# Substitutions in a nanobody directed at a putative pre-16S rRNA nuclease

The target is a putative pre-16S rRNA nuclease from an Acidimicrobiaceae bacterium.

Target sequence: MRTVALDMGDKRIGIAVSDSNGLLAVPSRVFKRGSDRLGDLRKLASELAEYDAMTVVVGLPLSLSGEIGPKAMMVLEEIELLRAELPNLAVVTHDERMSTISASRALFDAGRSSRSLRQVVDASSAAIILQSWLDANRN

Starting nanobody, numbered sequentially along the chain: QVQLVESGGGLVQAGGSLRLSCAASGFTLSNSFMAWYRQAPGKEREWVAAIFVLAGLIKYADSVKGRFTISRDNAKNTVYLQMNSLKPEDTAVYYCYVFNGDKYWGQGTQVTVSA

Modelled complex:
């Protein structure tokens, strides 16, 4: 059984998946947001079902002080919508401050205009979130 | 045409060393996620070592930690796996994997470790 992670960005959602042994996070793909929030989350839920996963880990972008700001609130709202669409999957959060996600996002800013670069950064951010979660929840 | 080509496999006695290479053509490795996997006869494919380039993080499977080293050479557009203190249990086909927005697999190279 696999674990999937999401980096819920404003324009794109990075997706990563655990390897078959549940020890390595691997970047997978990027989901591009449109204008229909609920429709996008339904499509995302359908794609998540293809991973044969038991757990979905969502990065939670808390403020440095640990407070729930506007971005974290939006992510929490979208988690509830995903839970409604995926009643048989565990949807959990992972505090992004427990990973090197900010270093990855800094690289995201550097002259990135190609589709390939954006997909690498977004999916790699999800993989960093997932790797941090796997390391903390080691079997 | 985009390709990953592994080389450096072969037959080696236990305790020996091999260095695998995976040369990429048609794209640049510099921002990629890179991994080596292996598959022994009758077993599922398993990861061995990985580089998360954008995070500056390297991971190894417990079974190879301390014996294997993954590295890269951006000038040669190549990822390597240095395998030391080889054991018969390391016998497998070794595959290079790269994610750079698309997913690429090499054809595999055989490593055989005799007792």
């Amino acid at each position: 059984m696999r674990t999937v992670a999401l980096d819920m960005g404003d324009k794109r959602i990075g997706i990563a998946v655990s390897d078959s042994n549940g020890l390595l996070a691997v970047p997978s793909r990027v989901f591009k947001r449109g204008s229909d929030r609920l429709g996008d989350l339904r499509k995302l839920a359908s794609e998540l079902a293809e991973y044969d996963a038991m757990t979905v880990v969502v990065g939670l972008p808390l403020s440095l002080s640990g407070e729930i700001g506007p971005k974290a609130m939006m992510v929490l709202e979208e988690i509830e919508l995903l839970r409604a669409e995926l009643p048989n999957l565990a949807v959990v959060t992972h505090d992004e401050r427990m990973s090197t996600i900010s270093a990855s996002r800094a690289l995201f800013d550097a002259g990135r205009s190609s589709r390939s670069l954006r997909q690498v950064v977004d999916a790699s951010s999800a993989a960093i979130i997932l790797q941090s979660w796997l390391d903390a929840n080691r079997n | 045409q985009v390709q990953l080509v592994e080389s450096g496999g072969g037959l080696v006695q236990a305790g020996g060393s091999l260095r695998l290479s995976c040369a990429a053509s048609g794209f640049t490795l510099s921002n990629s996620f890179m991994a080596w996997y292996r598959q022994a006869p009758g077993k599922e494919r398993e990861w061995v070592a990985a580089i998360f380039v954008l995070a500056g993080l390297i991971k190894y499977a417990d079974s190879v930690k301390g014996r294997f080293t993954i590295s890269r050479d951006n000038a040669k557009n190549t990822v390597y796996l240095q395998m030391n203190s080889l054991k018969p249990e390391d016998t497998a086909v070794y595959y290079c994997y790269v994610f750079n927005g698309d997913k690429y697999w090499g054809q595999g190279t055989q490593v055989t470790v005799s007792a």

All structures and effects on binding described here are computed predictions, not measurements.

## Step 1: Position 31

With tyrosine in place of Asn31 in CDR1, the nanobody is predicted to be a better binder than the starting design. Asparagine rests against the target's Leu117, while tyrosine keeps that contact and also reaches Phe108. The larger ring probably covers these hydrophobic helix residues more fully. This variant becomes the baseline, the design on which further substitutions are made.

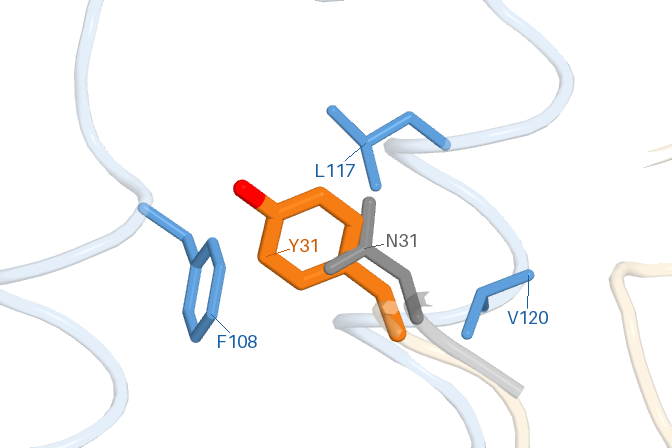
Tyrosine in place of Asn31 near Phe108, Leu117 and Val120, with the old side chain gray, the new one orange and target residues blue. These views use one predicted model apiece and draw its polar contacts as dashes; a bond that most other predictions lack is treated as absent in the text.

## Step 2: Position 101

Predicted binding strength with aspartate in place of Gly101 in CDR3 is level with the baseline. Glycine only grazes the target's Ser116, Gln119 and Val120, and aspartate only grazes Val120. The position seems too peripheral for the added charge to matter. Gly101 stays.

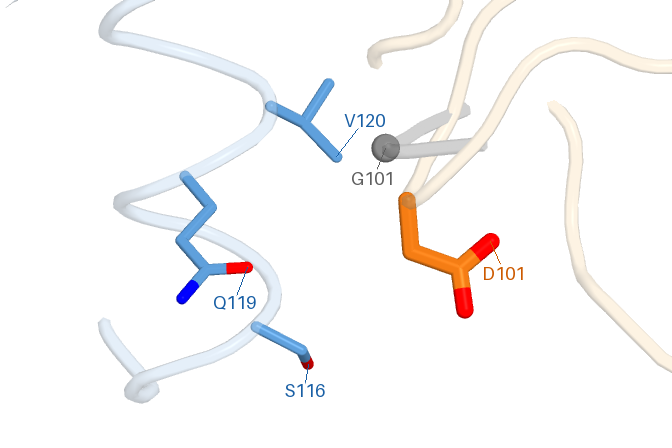
Aspartate in place of Gly101, with the target's Ser116, Gln119 and Val120.

## Step 3: Position 99

With asparagine in place of Phe99 in CDR3, the nanobody ends up binding far worse in the prediction. Phenylalanine lies against the target's Pro27, Ser28 and Ala123, bridging a strand and a helix. Asparagine retains only Pro27, forming a hydrogen bond to its backbone. That bond apparently cannot make up for the ring's broad surface, and Phe99 is kept.

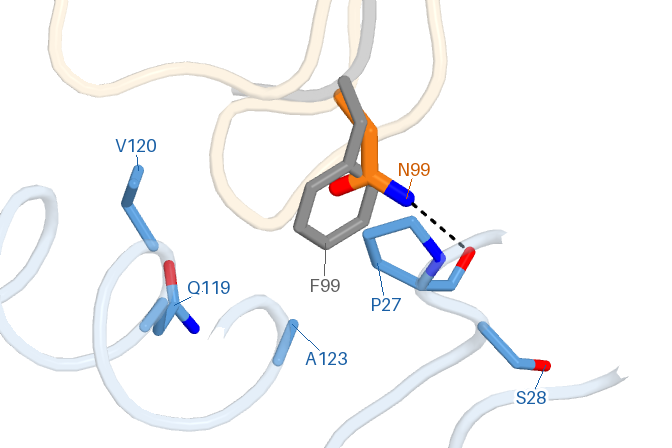
Asparagine in place of Phe99, with target residues including Pro27, Ser28 and Ala123.

## Step 4: Position 103

The variant with leucine in place of Lys103 in CDR3 is predicted to be a worse binder than the baseline. Lysine leans on the target's Ser28, whereas leucine merely brushes Pro27 and Ser28. A long, polar-tipped side chain may suit this edge better than a branched hydrophobic one. The nanobody's Tyr97 gains a hydrogen bond to the Pro27 backbone, but evidently this does not compensate. Lys103 remains.

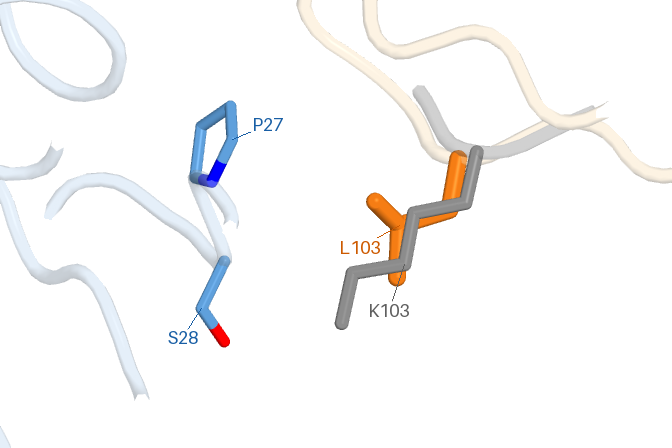
Leucine in place of Lys103, beside the target's Pro27 and Ser28.

## Step 5: Position 34

Computed binding strength with leucine in place of Met34 in CDR1 is higher than for the baseline. Neither residue touches the target consistently, so contacts do not explain the gain. This position usually points into a nanobody's core, where leucine might subtly adjust how the loop sits. Leu34 joins Tyr31 in the baseline.

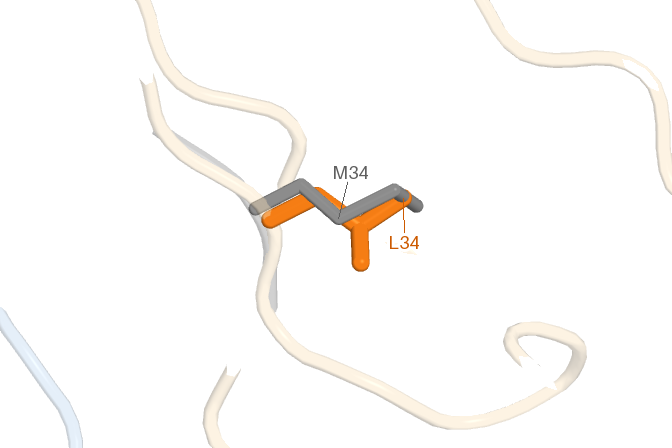
Leucine in place of Met34, with no target residue near enough to draw.

## Step 6: Position 31

With aspartate in place of Tyr31, the nanobody is expected to bind far worse. Aspartate forms a salt bridge with the target's Arg112 but gives up the tyrosine's contacts with Phe108 and Leu117. A surface ion pair competes with water, and here it seems a poor exchange for covering hydrophobic side chains. Tyr31 stays.

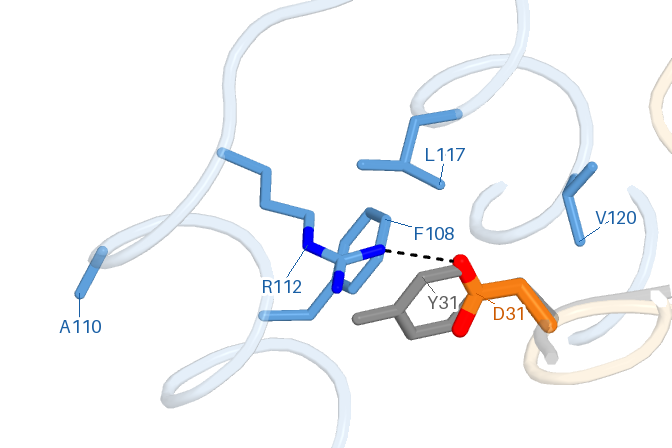
Aspartate in place of Tyr31, with target residues including Phe108, Arg112 and Leu117.

## Step 7: Positions 32, 99 and 100

Combining lysine in place of Ser32, lysine in place of Phe99 and tryptophan in place of Asn100 gives a far worse predicted binder. In the baseline, Ser32 skims the target's Val120, Phe99 meets Pro27, Ser28 and Ala123, and the Asn100 backbone hydrogen-bonds to Ser116. The variant has no reliable modelled placement, so its contacts cannot be read. Losing the Phe99 ring is a plausible contributor, given step 3, but the effects cannot be separated. None of these substitutions is kept.

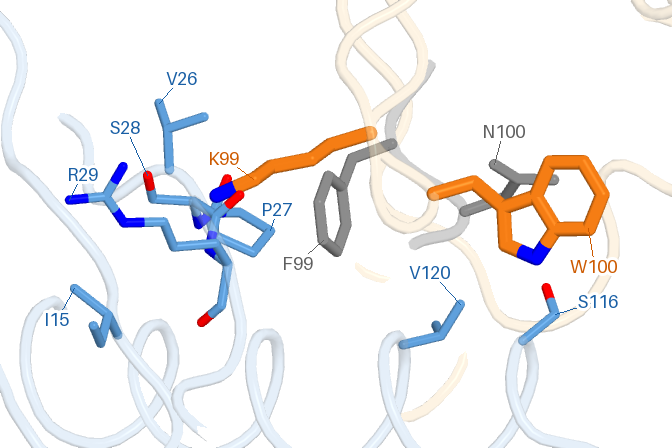
Lysine in place of Phe99 and tryptophan in place of Asn100, laid onto the earlier design's pose near the target's Pro27, Ser28, Ser116 and Val120.

## Step 8: Position 99

Predicted binding strength with methionine in place of Phe99 is far below the baseline. Like asparagine, methionine holds on to the target's Pro27 but loses Ser28 and Ala123. Elsewhere, the target's Val121 trades contact with the nanobody's Leu54 for Tyr31, whose backbone also gains a hydrogen bond to Ser124. Since methionine is hydrophobic too, the ring's shape seems to matter as well as its nonpolar character. Phe99 is retained.

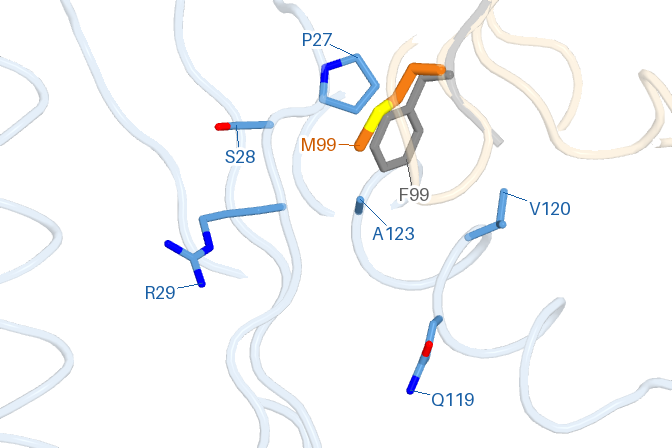
Methionine in place of Phe99, with target residues including Pro27, Ser28 and Ala123.

## Step 9: Position 31

With arginine in place of Tyr31, the modelled nanobody binds worse. Arginine still lies along the target's Leu117 but loses Phe108. Its long hydrocarbon stem may do part of the ring's job, which would explain why the drop is smaller than with aspartate. The baseline is unchanged.

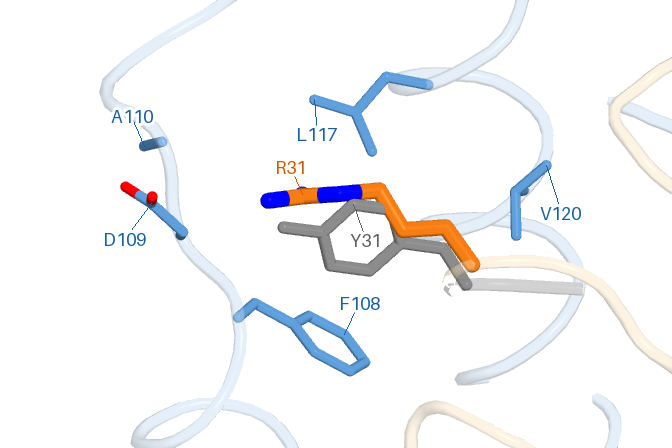
Arginine in place of Tyr31, with target residues including Phe108 and Leu117.

## Step 10: Position 32

The variant with arginine in place of Ser32 in CDR1 is predicted to be a better binder than the baseline. Serine hardly reaches the target's Val120, while arginine settles against it, so the benefit probably comes from length more than charge. The nanobody's Phe33 also picks up the target's Leu24. Lys103 loses its contact with Ser28, suggesting that this contact alone does not explain step 4. Arg32 is carried forward.

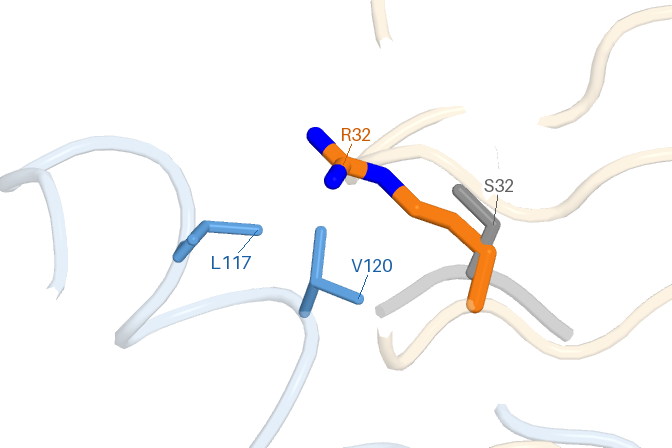
Arginine in place of Ser32, near the target's Leu117 and Val120.

## Step 11: Position 52

Binding strength with tyrosine in place of Phe52 in CDR2 is computed to be about level with the baseline. Both rings nestle among the target's Leu24, Ala25, Ala127, Ile128 and Gln131. The hydroxyl adds hydrogen bonds to the Ala25 backbone and to Gln131, but these may only repay the cost of removing it from water. Phe52 stays.

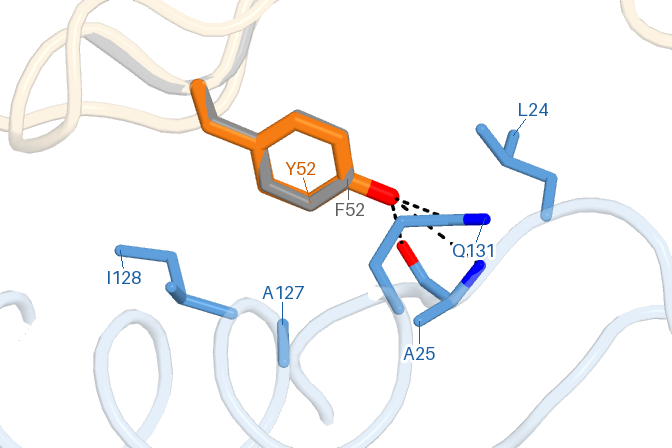
Tyrosine in place of Phe52, among the target's Leu24, Ala25, Ala127, Ile128 and Gln131.

## Step 12: Positions 31, 32 and 52

With leucine in place of Tyr31, lysine in place of Arg32 and tyrosine in place of Phe52, the nanobody is predicted to bind far worse. Tyr31 by now touches the target's Phe108, Leu117 and Val121, of which leucine keeps only Leu117. Lys32 preserves the Val120 contact. Tyr52 makes the same hydrogen bonds as before but loses Ile128, and the nanobody's Phe33 loses Leu24.

Tyr52 alone is neutral, so suspicion falls on the CDR1 substitutions. Loss of the ring at position 31 fits the earlier pattern, though its effect is not isolated here. The baseline stands.

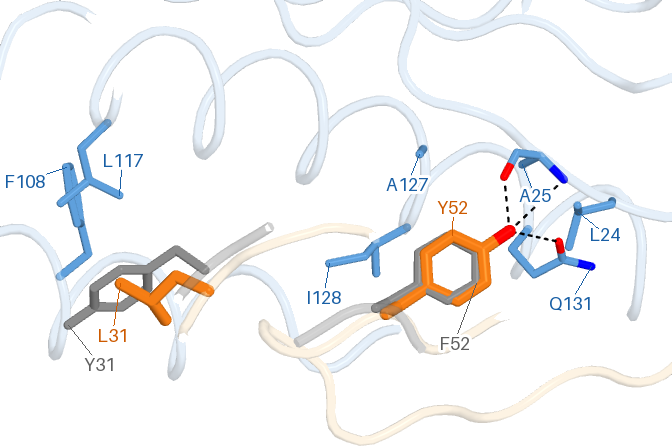
Tyrosine in place of Phe52 and leucine in place of Tyr31, with target residues including Ala25, Phe108, Leu117 and Gln131.

## Step 13: Positions 54, 55 and 99

A variant with arginine in place of Leu54, leucine in place of Ala55 and histidine in place of Phe99 is a far worse predicted binder. In the baseline's CDR2, Leu54 contacts the target's Ser104, Val121 and Ile128, with a backbone hydrogen bond to Ser104, and Ala55 sits against Ile128. Phe99 still spans Pro27, Ser28 and Ala123.

The variant cannot be placed on the target with confidence. Added charge or bulk near Ile128 could be responsible, as could the smaller, more polar ring at position 99. All three substitutions are dropped.

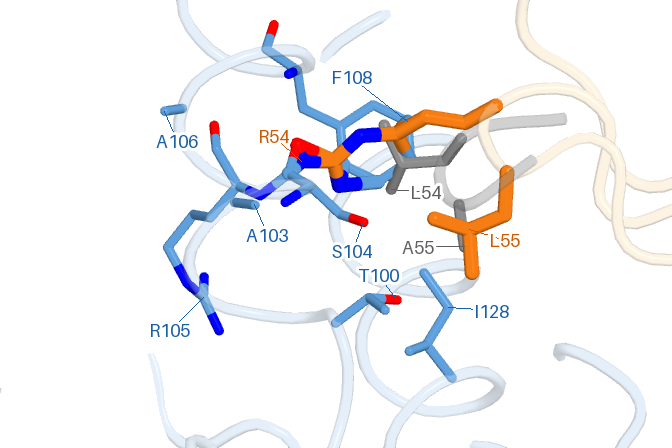
Arginine in place of Leu54 and leucine in place of Ala55, with target residues including Ser104, Phe108 and Ile128.

## Step 14: Position 33

Expected binding strength with valine in place of Phe33 in CDR1 is far lower than for the baseline. Phenylalanine covers the target's Leu24, Val26 and Pro27, but valine reaches only Pro27. The nanobody's Trp47 and Lys59 also lose contact with Asp19 and Leu24, respectively, although the Tyr31 backbone gains a hydrogen bond to Ser124. The ring may help seat its neighbors as well as itself. Phe33 remains.

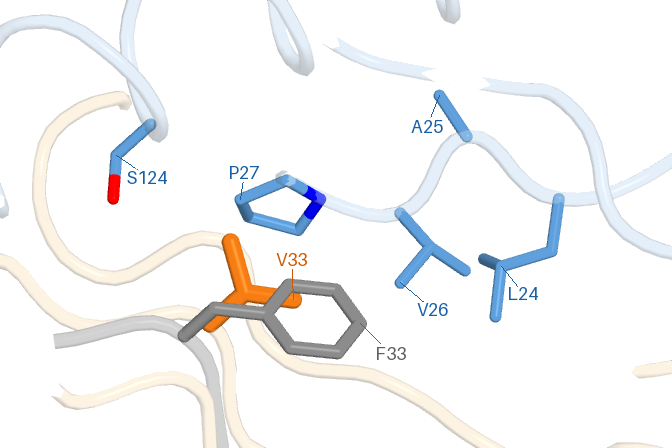
Valine in place of Phe33, with target residues including Leu24, Val26 and Pro27.

## Step 15: Position 33

With leucine in place of Phe33, predicted binding again ends up far worse. Leucine keeps the target's Val26 and Pro27 but misses Leu24. The neighbors shift much as they do with valine, and Trp47 also loses its hydrogen bond to the target's Asp19. Both aliphatic side chains appear too small to replace the ring, so Phe33 is kept.

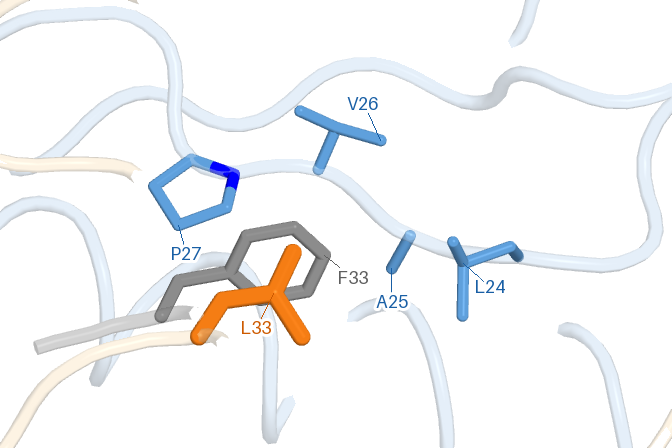
Leucine in place of Phe33, beside the target's Leu24, Ala25, Val26 and Pro27.

## Step 16: Positions 97, 99 and 100

With phenylalanine in place of Tyr97, tyrosine in place of Phe99 and serine in place of Asn100, all in CDR3, the variant is predicted to be a better binder than the baseline. The direct contacts are unchanged: position 97 rests on the target's Val26, position 99 spans Pro27, Ser28 and Ala123, and position 100 grazes Val120.

Elsewhere, the Tyr31 backbone hydrogen-bonds to the target's Ser124, Leu54 reaches Ile101, and Lys103 regains Ser28. These shifts may help, although the Ser124 bond also appears in much poorer variants. No single substitution can be credited, and all three are carried forward.

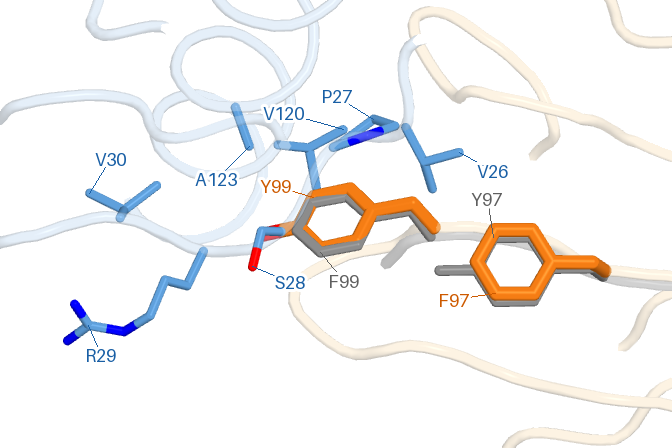
Tyrosine in place of Phe99 and phenylalanine in place of Tyr97, with target residues including Val26, Pro27, Ser28 and Ala123.

## The resulting design

The best design overall comes from step 16 and carries Tyr31, Arg32, Leu34, Phe97, Tyr99 and Ser100. It is predicted to bind far better than the starting nanobody, with a confidently modelled interface.

Final sequence: QVQLVESGGGLVQAGGSLRLSCAASGFTLSYRFLAWYRQAPGKEREWVAAIFVLAGLIKYADSVKGRFTISRDNAKNTVYLQMNSLKPEDTAVYYCFVYSGDKYWGQGTQVTVSA

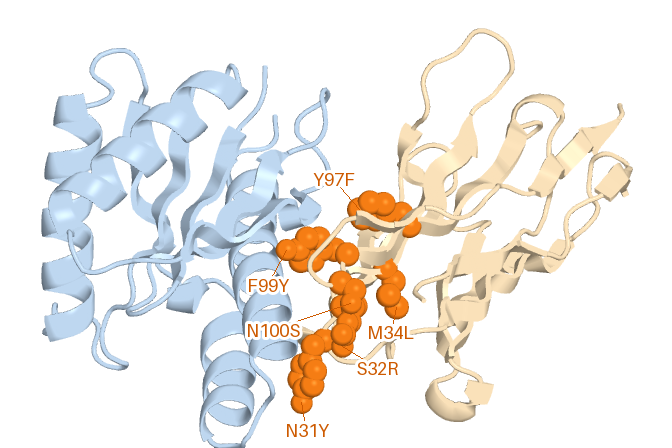
The final complex, with the target pale blue, the nanobody pale orange and the side chains that differ from the start as orange spheres.

## What this target wants from a binder

The predictions favor aromatic rings against the target's hydrophobic surfaces. Nanobody position 31 does best with tyrosine over Phe108 and Leu117, and position 33 with phenylalanine over Leu24, Val26 and Pro27. Position 99 accommodates phenylalanine or tyrosine across Pro27, Ser28 and Ala123, and position 52 takes either ring between Leu24 and the helix bearing Ile128.

Around these anchors, the predictions favor arginine at position 32 to reach the target's Val120, leucine at 34, and lysine over leucine at 103. The final model also sets the nanobody's Phe97 against Val26, Leu54 and Ala55 against Ile128, and Trp47 against Asp19, Leu23 and Leu24. Its Lys59 and Asp62 form salt bridges with the target's Asp135 and Arg138. The individual worth of these supporting contacts is untested.

The predictions argue against aliphatic replacements at position 33, charged residues at 31, and giving up the six-membered ring at 99. Above all, they discourage trading a well-seated ring for a new hydrogen bond or salt bridge.